The target, a DUF3553 domain-containing protein from Phyllobacterium, is represented by this sequence: MEQPDLVSKYRASLKQGDAVKILTREPSENIPDSSDWKQAKVVSSSEQALTVIYVDGGQEVIPWNSGRICTSITS

The starting design is a helical minibinder of 80 residues: SAELAALFSPENIRRHKRIIRRIIRRNGGSPEKAHFKIWRDVLREMRRLAPGVSRSALREALRANLSPLVFSVTEEMKAQ

Predicted structure:
């Protein structure tokens, strides 16, 4: 049974105000530990990127293909 | 490459998702707590399945696809 486009479904699932965690550096061969994540909320999205706001009020535009987005699903 | 593309065949997607589900269960059902272990173990699996693909290309593919795969697994777990 074929799945619909997983990427499209995932990106559409992220709504303004949703909690996400953002890796503070590029993923590497050495998998980062939990201290490398920053808590953020979704501000908006585009075809290329997710815009987030951090707890300290800073905003960042995170490319979808950066590998830096981890969704907190327990919201 | 053909080897890289094959990593996302339906059969291999099922293999990745089995790994992801197992790790989430081992971490209290929390994909957040499991994220680093998922990255590590899925990448390790991809290296075994596609030994001719560079580590850089595997990491790029994983960057693009891991969160969608994890999302798919967690949606399935909610439905059960």

The binder meets the target mainly through its third and fourth helices. Helix 3 lies against Lys21, Trp37 and Cys70 of the target's strands and along a loop running from Pro27 to Asp33. Helix 4 covers Leu6, Val7, Tyr10 and Ser13 of a target helix and reaches the segment from Asn65 to Ile69. All structures and changes in binding described here come from computation, not experiment. Each trial mutates the working design, meaning the best so far, and is compared with it.

Trial 1 makes F36Y in helix 3, where the binder's Phe36 rests against target Ile31, Pro32, Asp33 and Trp37. The variant scores level with the working design and is not kept. Tyrosine holds on to Ile31 and Pro32 but leaves the other partners, and its hydroxyl appears to bring no advantage.

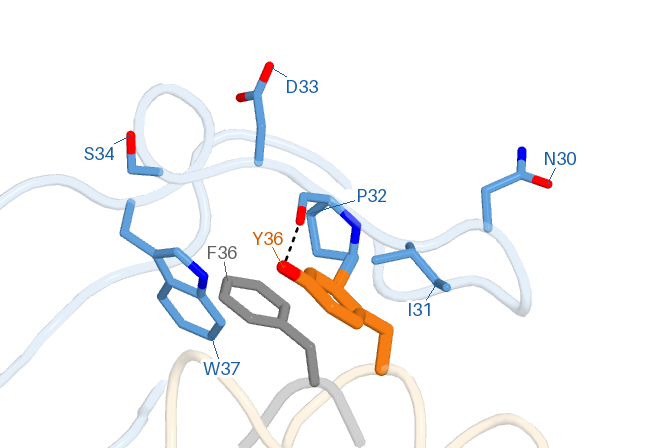
F36Y, with the old side chain in gray, the new one in orange, and target residues including Ile31, Pro32, Asp33 and Trp37 in blue. The close-ups each come from a single predicted structure, whose polar contacts are dashed; only those that persist from model to model count as bonds in the text.

In trial 2, E32Y replaces a helix 3 glutamate that lies against target Lys21 and forms a salt bridge with it. The score is essentially unchanged, and Glu32 stays. The tyrosine still touches Lys21, so a ring laid along the lysine may make up for the lost charge pair.

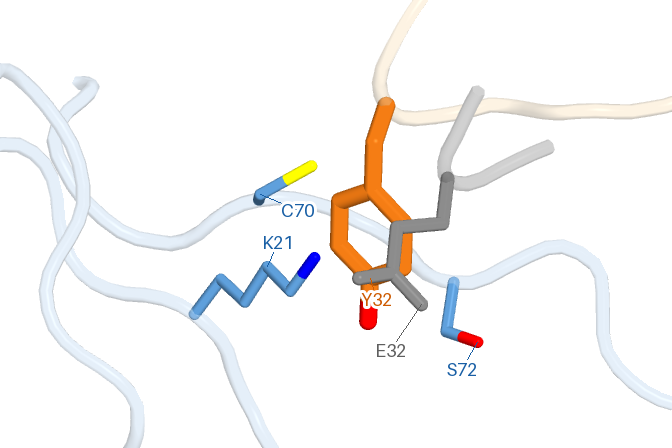
E32Y beside target Lys21, Cys70 and Ser72.

Trial 3 introduces E76N at a helix 4 position that has no steady contact with the target. It scores below the working design, and the binder can no longer be placed with confidence. The contacts do not explain this, although asparagine is a poorer helix former than glutamate.

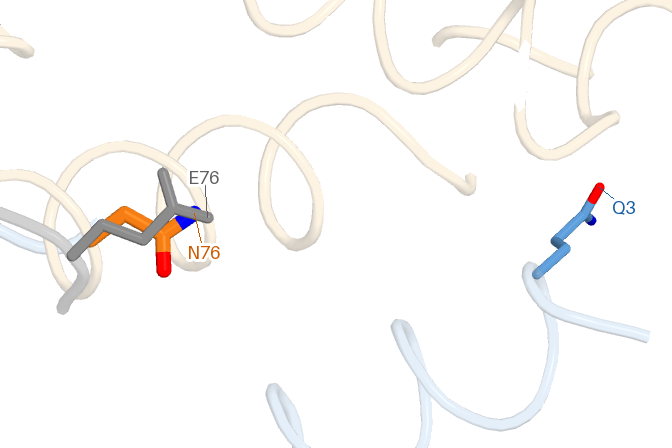
E76N, shown with target Gln3.

Trial 4, P68K, concerns a helix 4 proline seated among target Leu6, Val7 and Tyr10. The mutant scores far below the working design and yields no reliable complex. This largely nonpolar patch probably has little room for a long side chain and nothing to offset its charge.

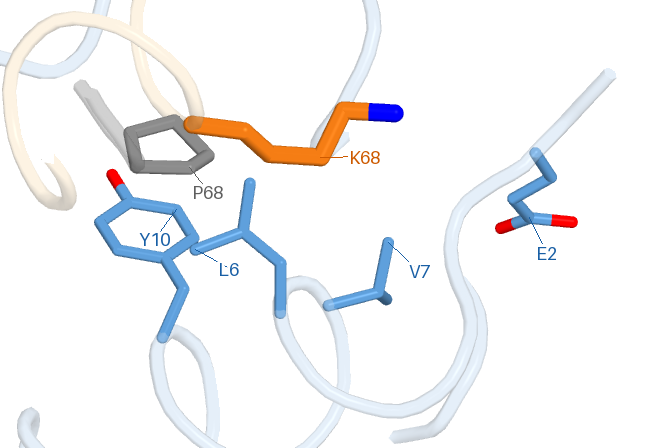
P68K near target Leu6, Val7 and Tyr10.

In trial 5, H35L changes the helix 3 histidine that touches target Trp37 and Cys70. Leucine scores below histidine, with the binding geometry left uncertain. The site may prefer a flat ring or a hydrogen-bonding group, and leucine offers neither.

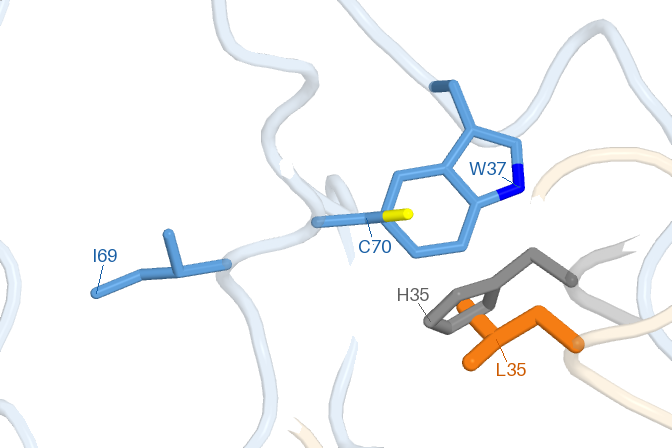
H35L with target Trp37, Ile69 and Cys70.

Trial 6 combines F36R/R63Q/S67A/P68E. Binder Phe36 lies on the target loop around Ile31, Arg63 on Ser66 and Gly67, and Pro68 on the Leu6 patch, while Ser67 touches Tyr10 and hydrogen-bonds to the backbone of Ile69. Together the mutations score far below the working design, and no dependable arrangement emerges. Placing charges on nonpolar surfaces and deleting a hydrogen bond could each do harm, but their effects cannot be separated.

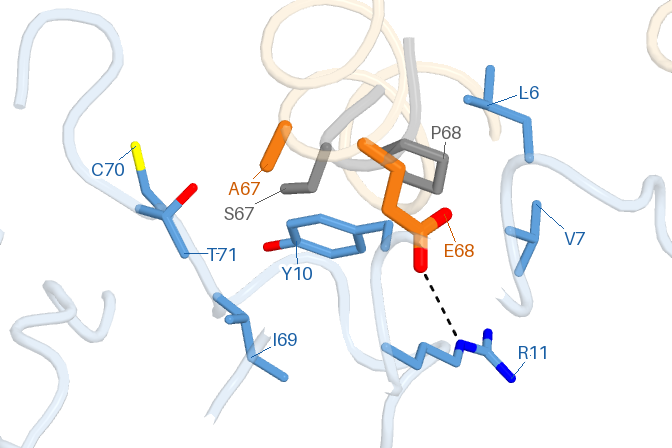
P68E and S67A, with target residues including Leu6, Val7, Tyr10 and Ile69.

Trial 7 applies F71L to the helix 4 phenylalanine that leans on target Tyr10 and Ser13. The result is far below the working design, without a trustworthy model of the complex. Since leucine is also hydrophobic, the loss suggests that the breadth of the aromatic ring matters next to Tyr10.

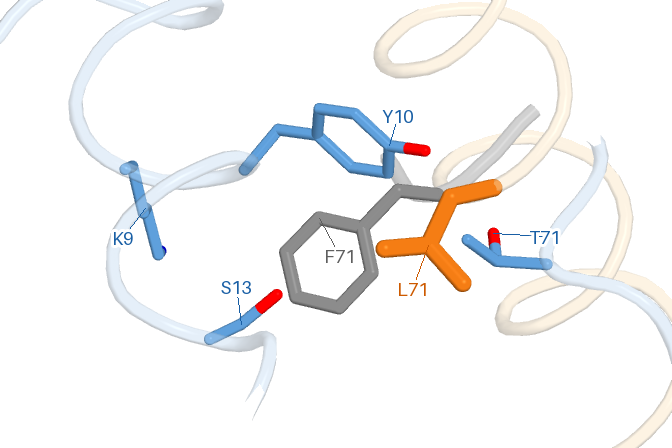
F71L among target Lys9, Tyr10, Ser13 and Thr71.

In trial 8, F36D puts an aspartate in place of the ring that covers target Ile31 to Asp33 and Trp37. It scores below the working design, and the binder's placement becomes doubtful. A carboxylate is likely a poor neighbor for both the nonpolar Ile31 and the acidic Asp33.

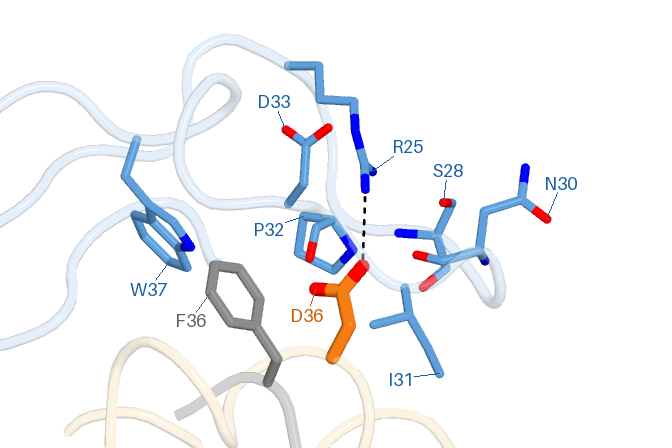
F36D alongside target Ile31, Pro32, Asp33 and Trp37.

Trial 9 makes W39F in helix 3, where the tryptophan rests on target Pro27. This variant scores above the working design and takes its place. Phe39 touches both Pro27 and Ser28. Elsewhere, binder Arg63 gains a salt bridge with target Glu26 and a hydrogen bond to the Pro27 backbone, while binder His35 loses touch with Cys70. The smaller ring may let the target loop settle closer to the binder.

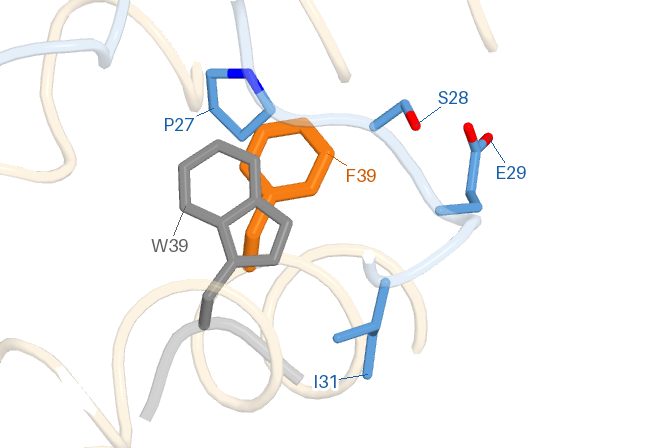
W39F with target Pro27, Ser28, Glu29 and Ile31.

Trial 10 brings together P10I/R59M/N65D/F71L. In the working design, Pro10 of helix 2 touches target Glu2. On helix 4, Arg59 pairs with target Glu29, Asn65 hydrogen-bonds to Gln3, and Phe71 meets Tyr10, Ser13 and Thr71. The combination scores far below the working design and has no well-defined binding mode. F71L was very costly alone and could account for this, though the other mutations may contribute.

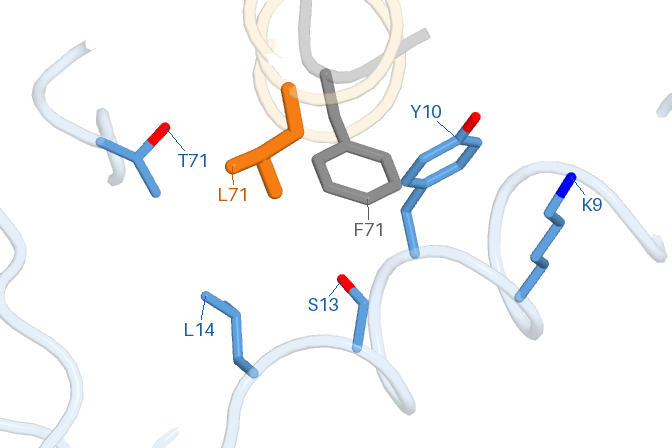
F71L, drawn with target residues including Tyr10, Ser13 and Thr71.

In trial 11, P31E replaces a helix 3 proline that only grazes target Cys70 and Thr71. The two versions score about equally, so proline remains. Glu31 hydrogen-bonds to target Ser72 and Thr74 and to the backbone of Ile73 and Thr74. Other contacts form as well, but binder Phe36 parts from target Leu23 and Pro27. The new hydrogen bonds may do little more than replace bonds to water.

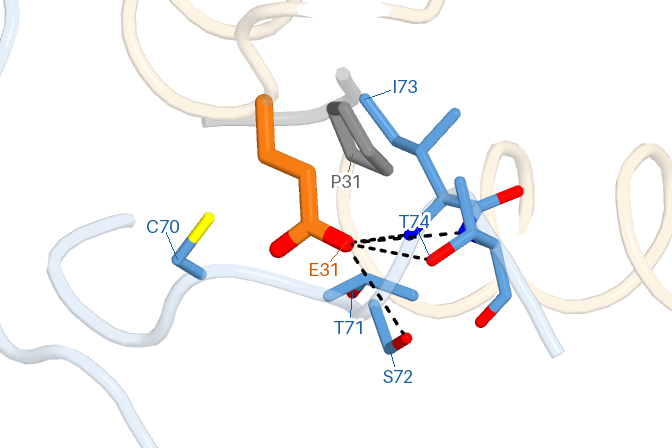
P31E beside the target segment from Cys70 to Thr74.

Trial 12 is F8Y/K37R/F39V/S72A. Binder Phe8, in helix 1, touches target Gln3, and Phe39 covers Pro27 and Ser28, whereas Lys37 and Ser72 merely brush target Ile31 and Leu6, respectively. The score falls far below that of the working design, and the complex is not reliably modelled. Loss of the ring at position 39 is a plausible cause, but no variant isolates it.

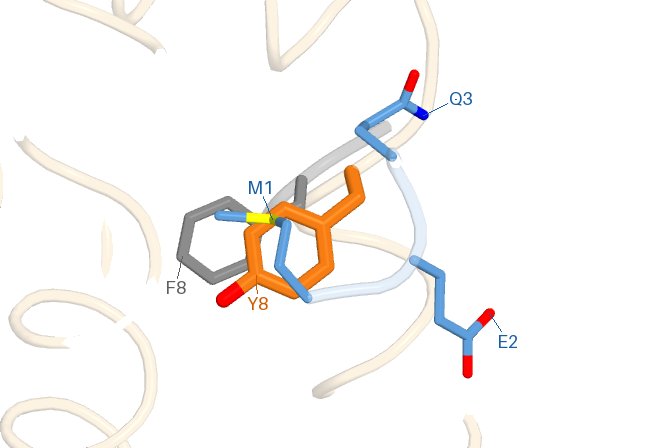
F8Y near target Met1, Glu2 and Gln3.

Trial 13 makes F36V, at a phenylalanine that now contacts target Leu23, Pro27, Ile31 and Pro32. Valine scores far above phenylalanine and enters the working design. It touches Leu23, Ile31 and Asp33, and target Asp33 also gains a contact with binder Lys37 and a salt bridge with binder Arg40. A compact nonpolar residue probably preserves the packing while letting Asp33 approach these basic neighbors. That reading fits the earlier single mutations, since tyrosine kept the bulk and aspartate gave up the nonpolar surface.

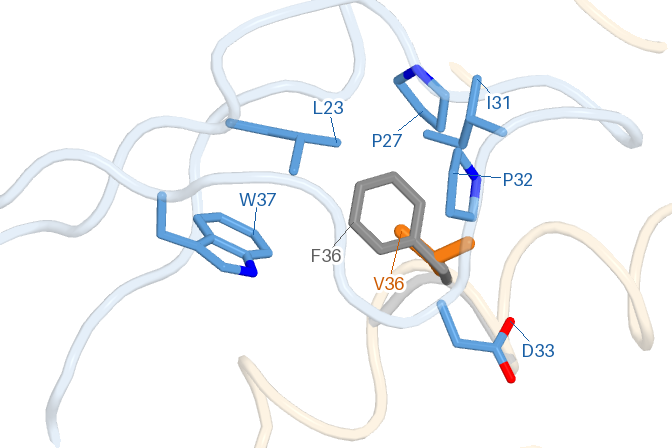
F36V with target residues including Leu23, Ile31, Pro32 and Asp33.

Trial 14 combines H35W/R59A/E60A/P68A. Binder His35 touches target Trp37 and hydrogen-bonds to the Gly67 backbone. In helix 4, Arg59 pairs with target Glu29, Glu60 has no lasting partner on the target, and Pro68 sits on Leu6, Val7 and Tyr10. The set scores above the working design, and all four mutations are carried forward.

Trp35 keeps the bond to Gly67 and spreads across target Trp37, Ile69 and Cys70, as suits a larger ring that still carries an NH group. Ala68 retains the proline's partners, while Ala59 and Ala60 make no steady contact. Binder Pro31 and Glu32 now meet Cys70, binder Leu69 replaces Ile13 against target Leu6, and Phe71 leaves target Ser13. Broader packing and helix-favoring alanines may outweigh the lost salt bridge, but no single mutation can take the credit.

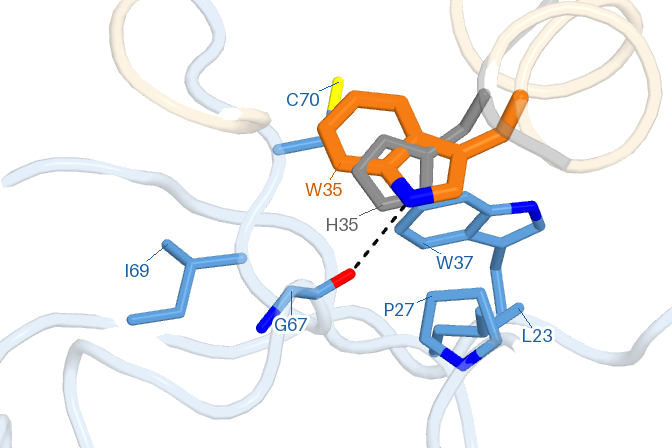
H35W among target residues including Trp37, Gly67, Ile69 and Cys70.

In trial 15, S67H alters the helix 4 serine that touches target Tyr10 and hydrogen-bonds to the Ile69 backbone. It scores far below the working design. Histidine reaches target Tyr10 and Trp64 but loses the backbone bond, and binder Ala68 and Leu69 come away from Tyr10 and Leu6, respectively. The ring seems to act as a wedge in a space sized for serine.

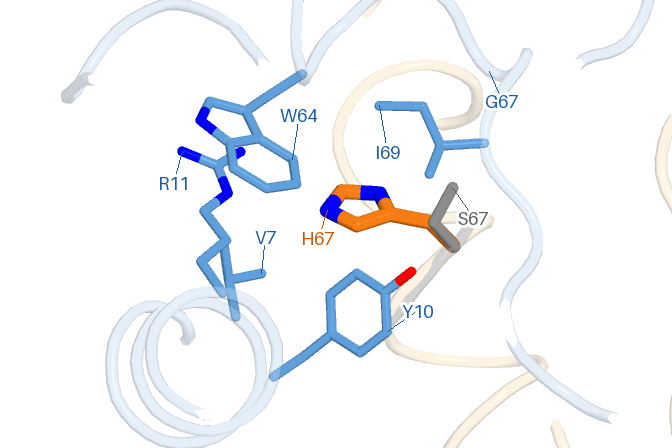
S67H with target residues including Tyr10, Trp64 and Ile69.

Trial 16, R47W, exchanges the helix 3 arginine that forms a salt bridge with target Glu29. The score hardly moves, and Arg47 is retained. Tryptophan finds no steady partner, which suggests that this charge pair adds little to predicted binding.

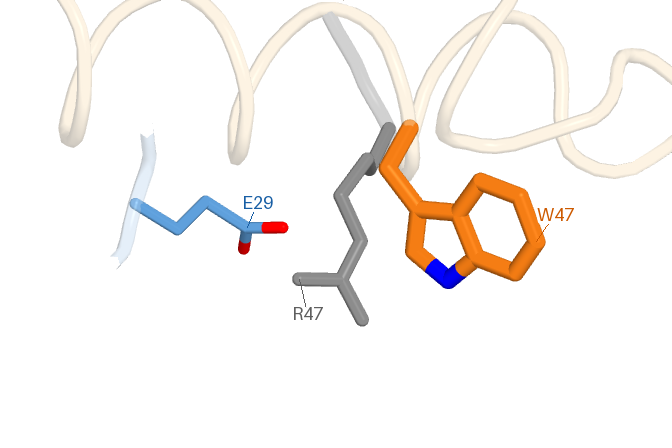
R47W and target Glu29.

Trial 17 makes E32D. Binder Glu32 lies against target Lys21, Trp37 and Cys70, pairs with the lysine, and hydrogen-bonds through its own backbone to Trp37. Aspartate scores on a par with glutamate and is not adopted. It keeps both polar interactions but no longer touches Cys70, while binder Phe71 regains target Ser13. Side-chain length appears to matter little here.

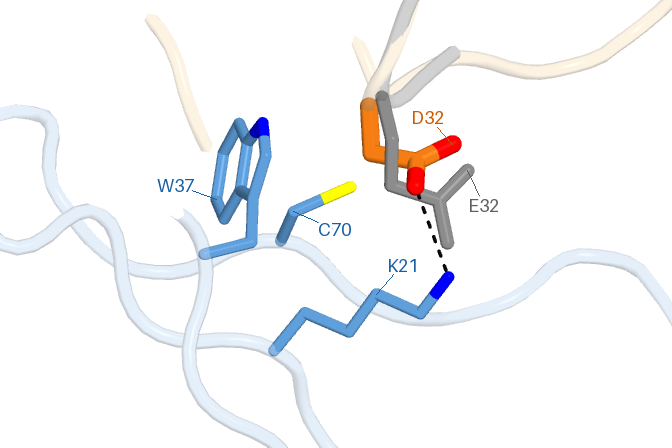
E32D beside target Lys21, Trp37 and Cys70.

Trial 18 joins F8Y/R40K/R63I/A68K. Binder Phe8 contacts target Gln3, Arg40 pairs with Asp33, and Ala68 occupies the Leu6 patch. Binder Arg63 pairs with Glu26, touches Ser66 and hydrogen-bonds to the backbones of Pro27 and Gly67. This variant scores far below the working design, with no convincing placement on the target. Lysine at position 68 was already very damaging alone, and isoleucine cannot reproduce the polar contacts of an arginine side chain, so either or both may be responsible.

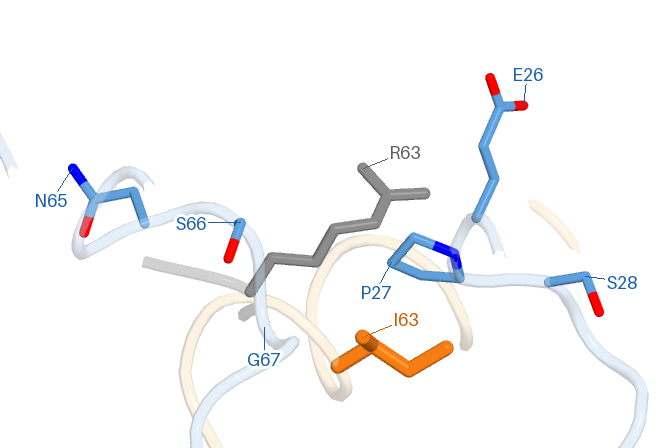
R63I with target residues including Glu26, Pro27, Ser66 and Gly67.

The best design overall comes from trial 14, carries H35W/F36V/W39F/R59A/E60A/P68A, and scores far above the start, with a confidently predicted interface. Its sequence is: SAELAALFSPENIRRHKRIIRRIIRRNGGSPEKAWVKIFRDVLREMRRLAPGVSRSALAAALRANLSALVFSVTEEMKAQ

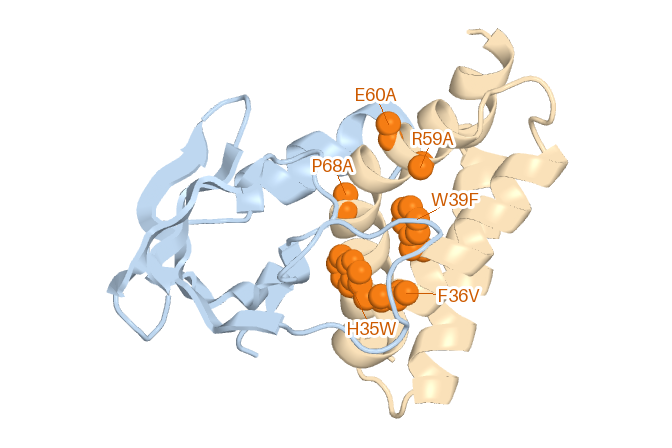
The final complex, with the target in pale blue, the binder in pale orange, and side chains that differ from the start as orange spheres.

Against this target, the predictions favor side chains closely matched in size to their sites. On binder helix 3, that means a compact nonpolar residue at position 36 against target Ile31, and phenylalanine in preference to tryptophan at 39 against Pro27 and Ser28. Position 35 appears to suit a ring that can both lie on target Trp37 and donate a hydrogen bond to Gly67. On helix 4, the favored residues are serine at 67 for the target's Ile69 backbone, a small nonpolar residue at 68 for Leu6, Val7 and Tyr10, and an aromatic ring at 71 beside Tyr10.

Around this core, the best model pairs binder Arg40 and Arg63 with target Asp33 and Glu26, whereas the salt bridges from positions 32, 47 and 59 each seem dispensable. The changes to avoid, as far as predicted binding goes, are charge at 36 or 68, bulk at 67, leucine in place of the rings at 35 and 71, and asparagine at 76, even though that position makes no steady contact with the target.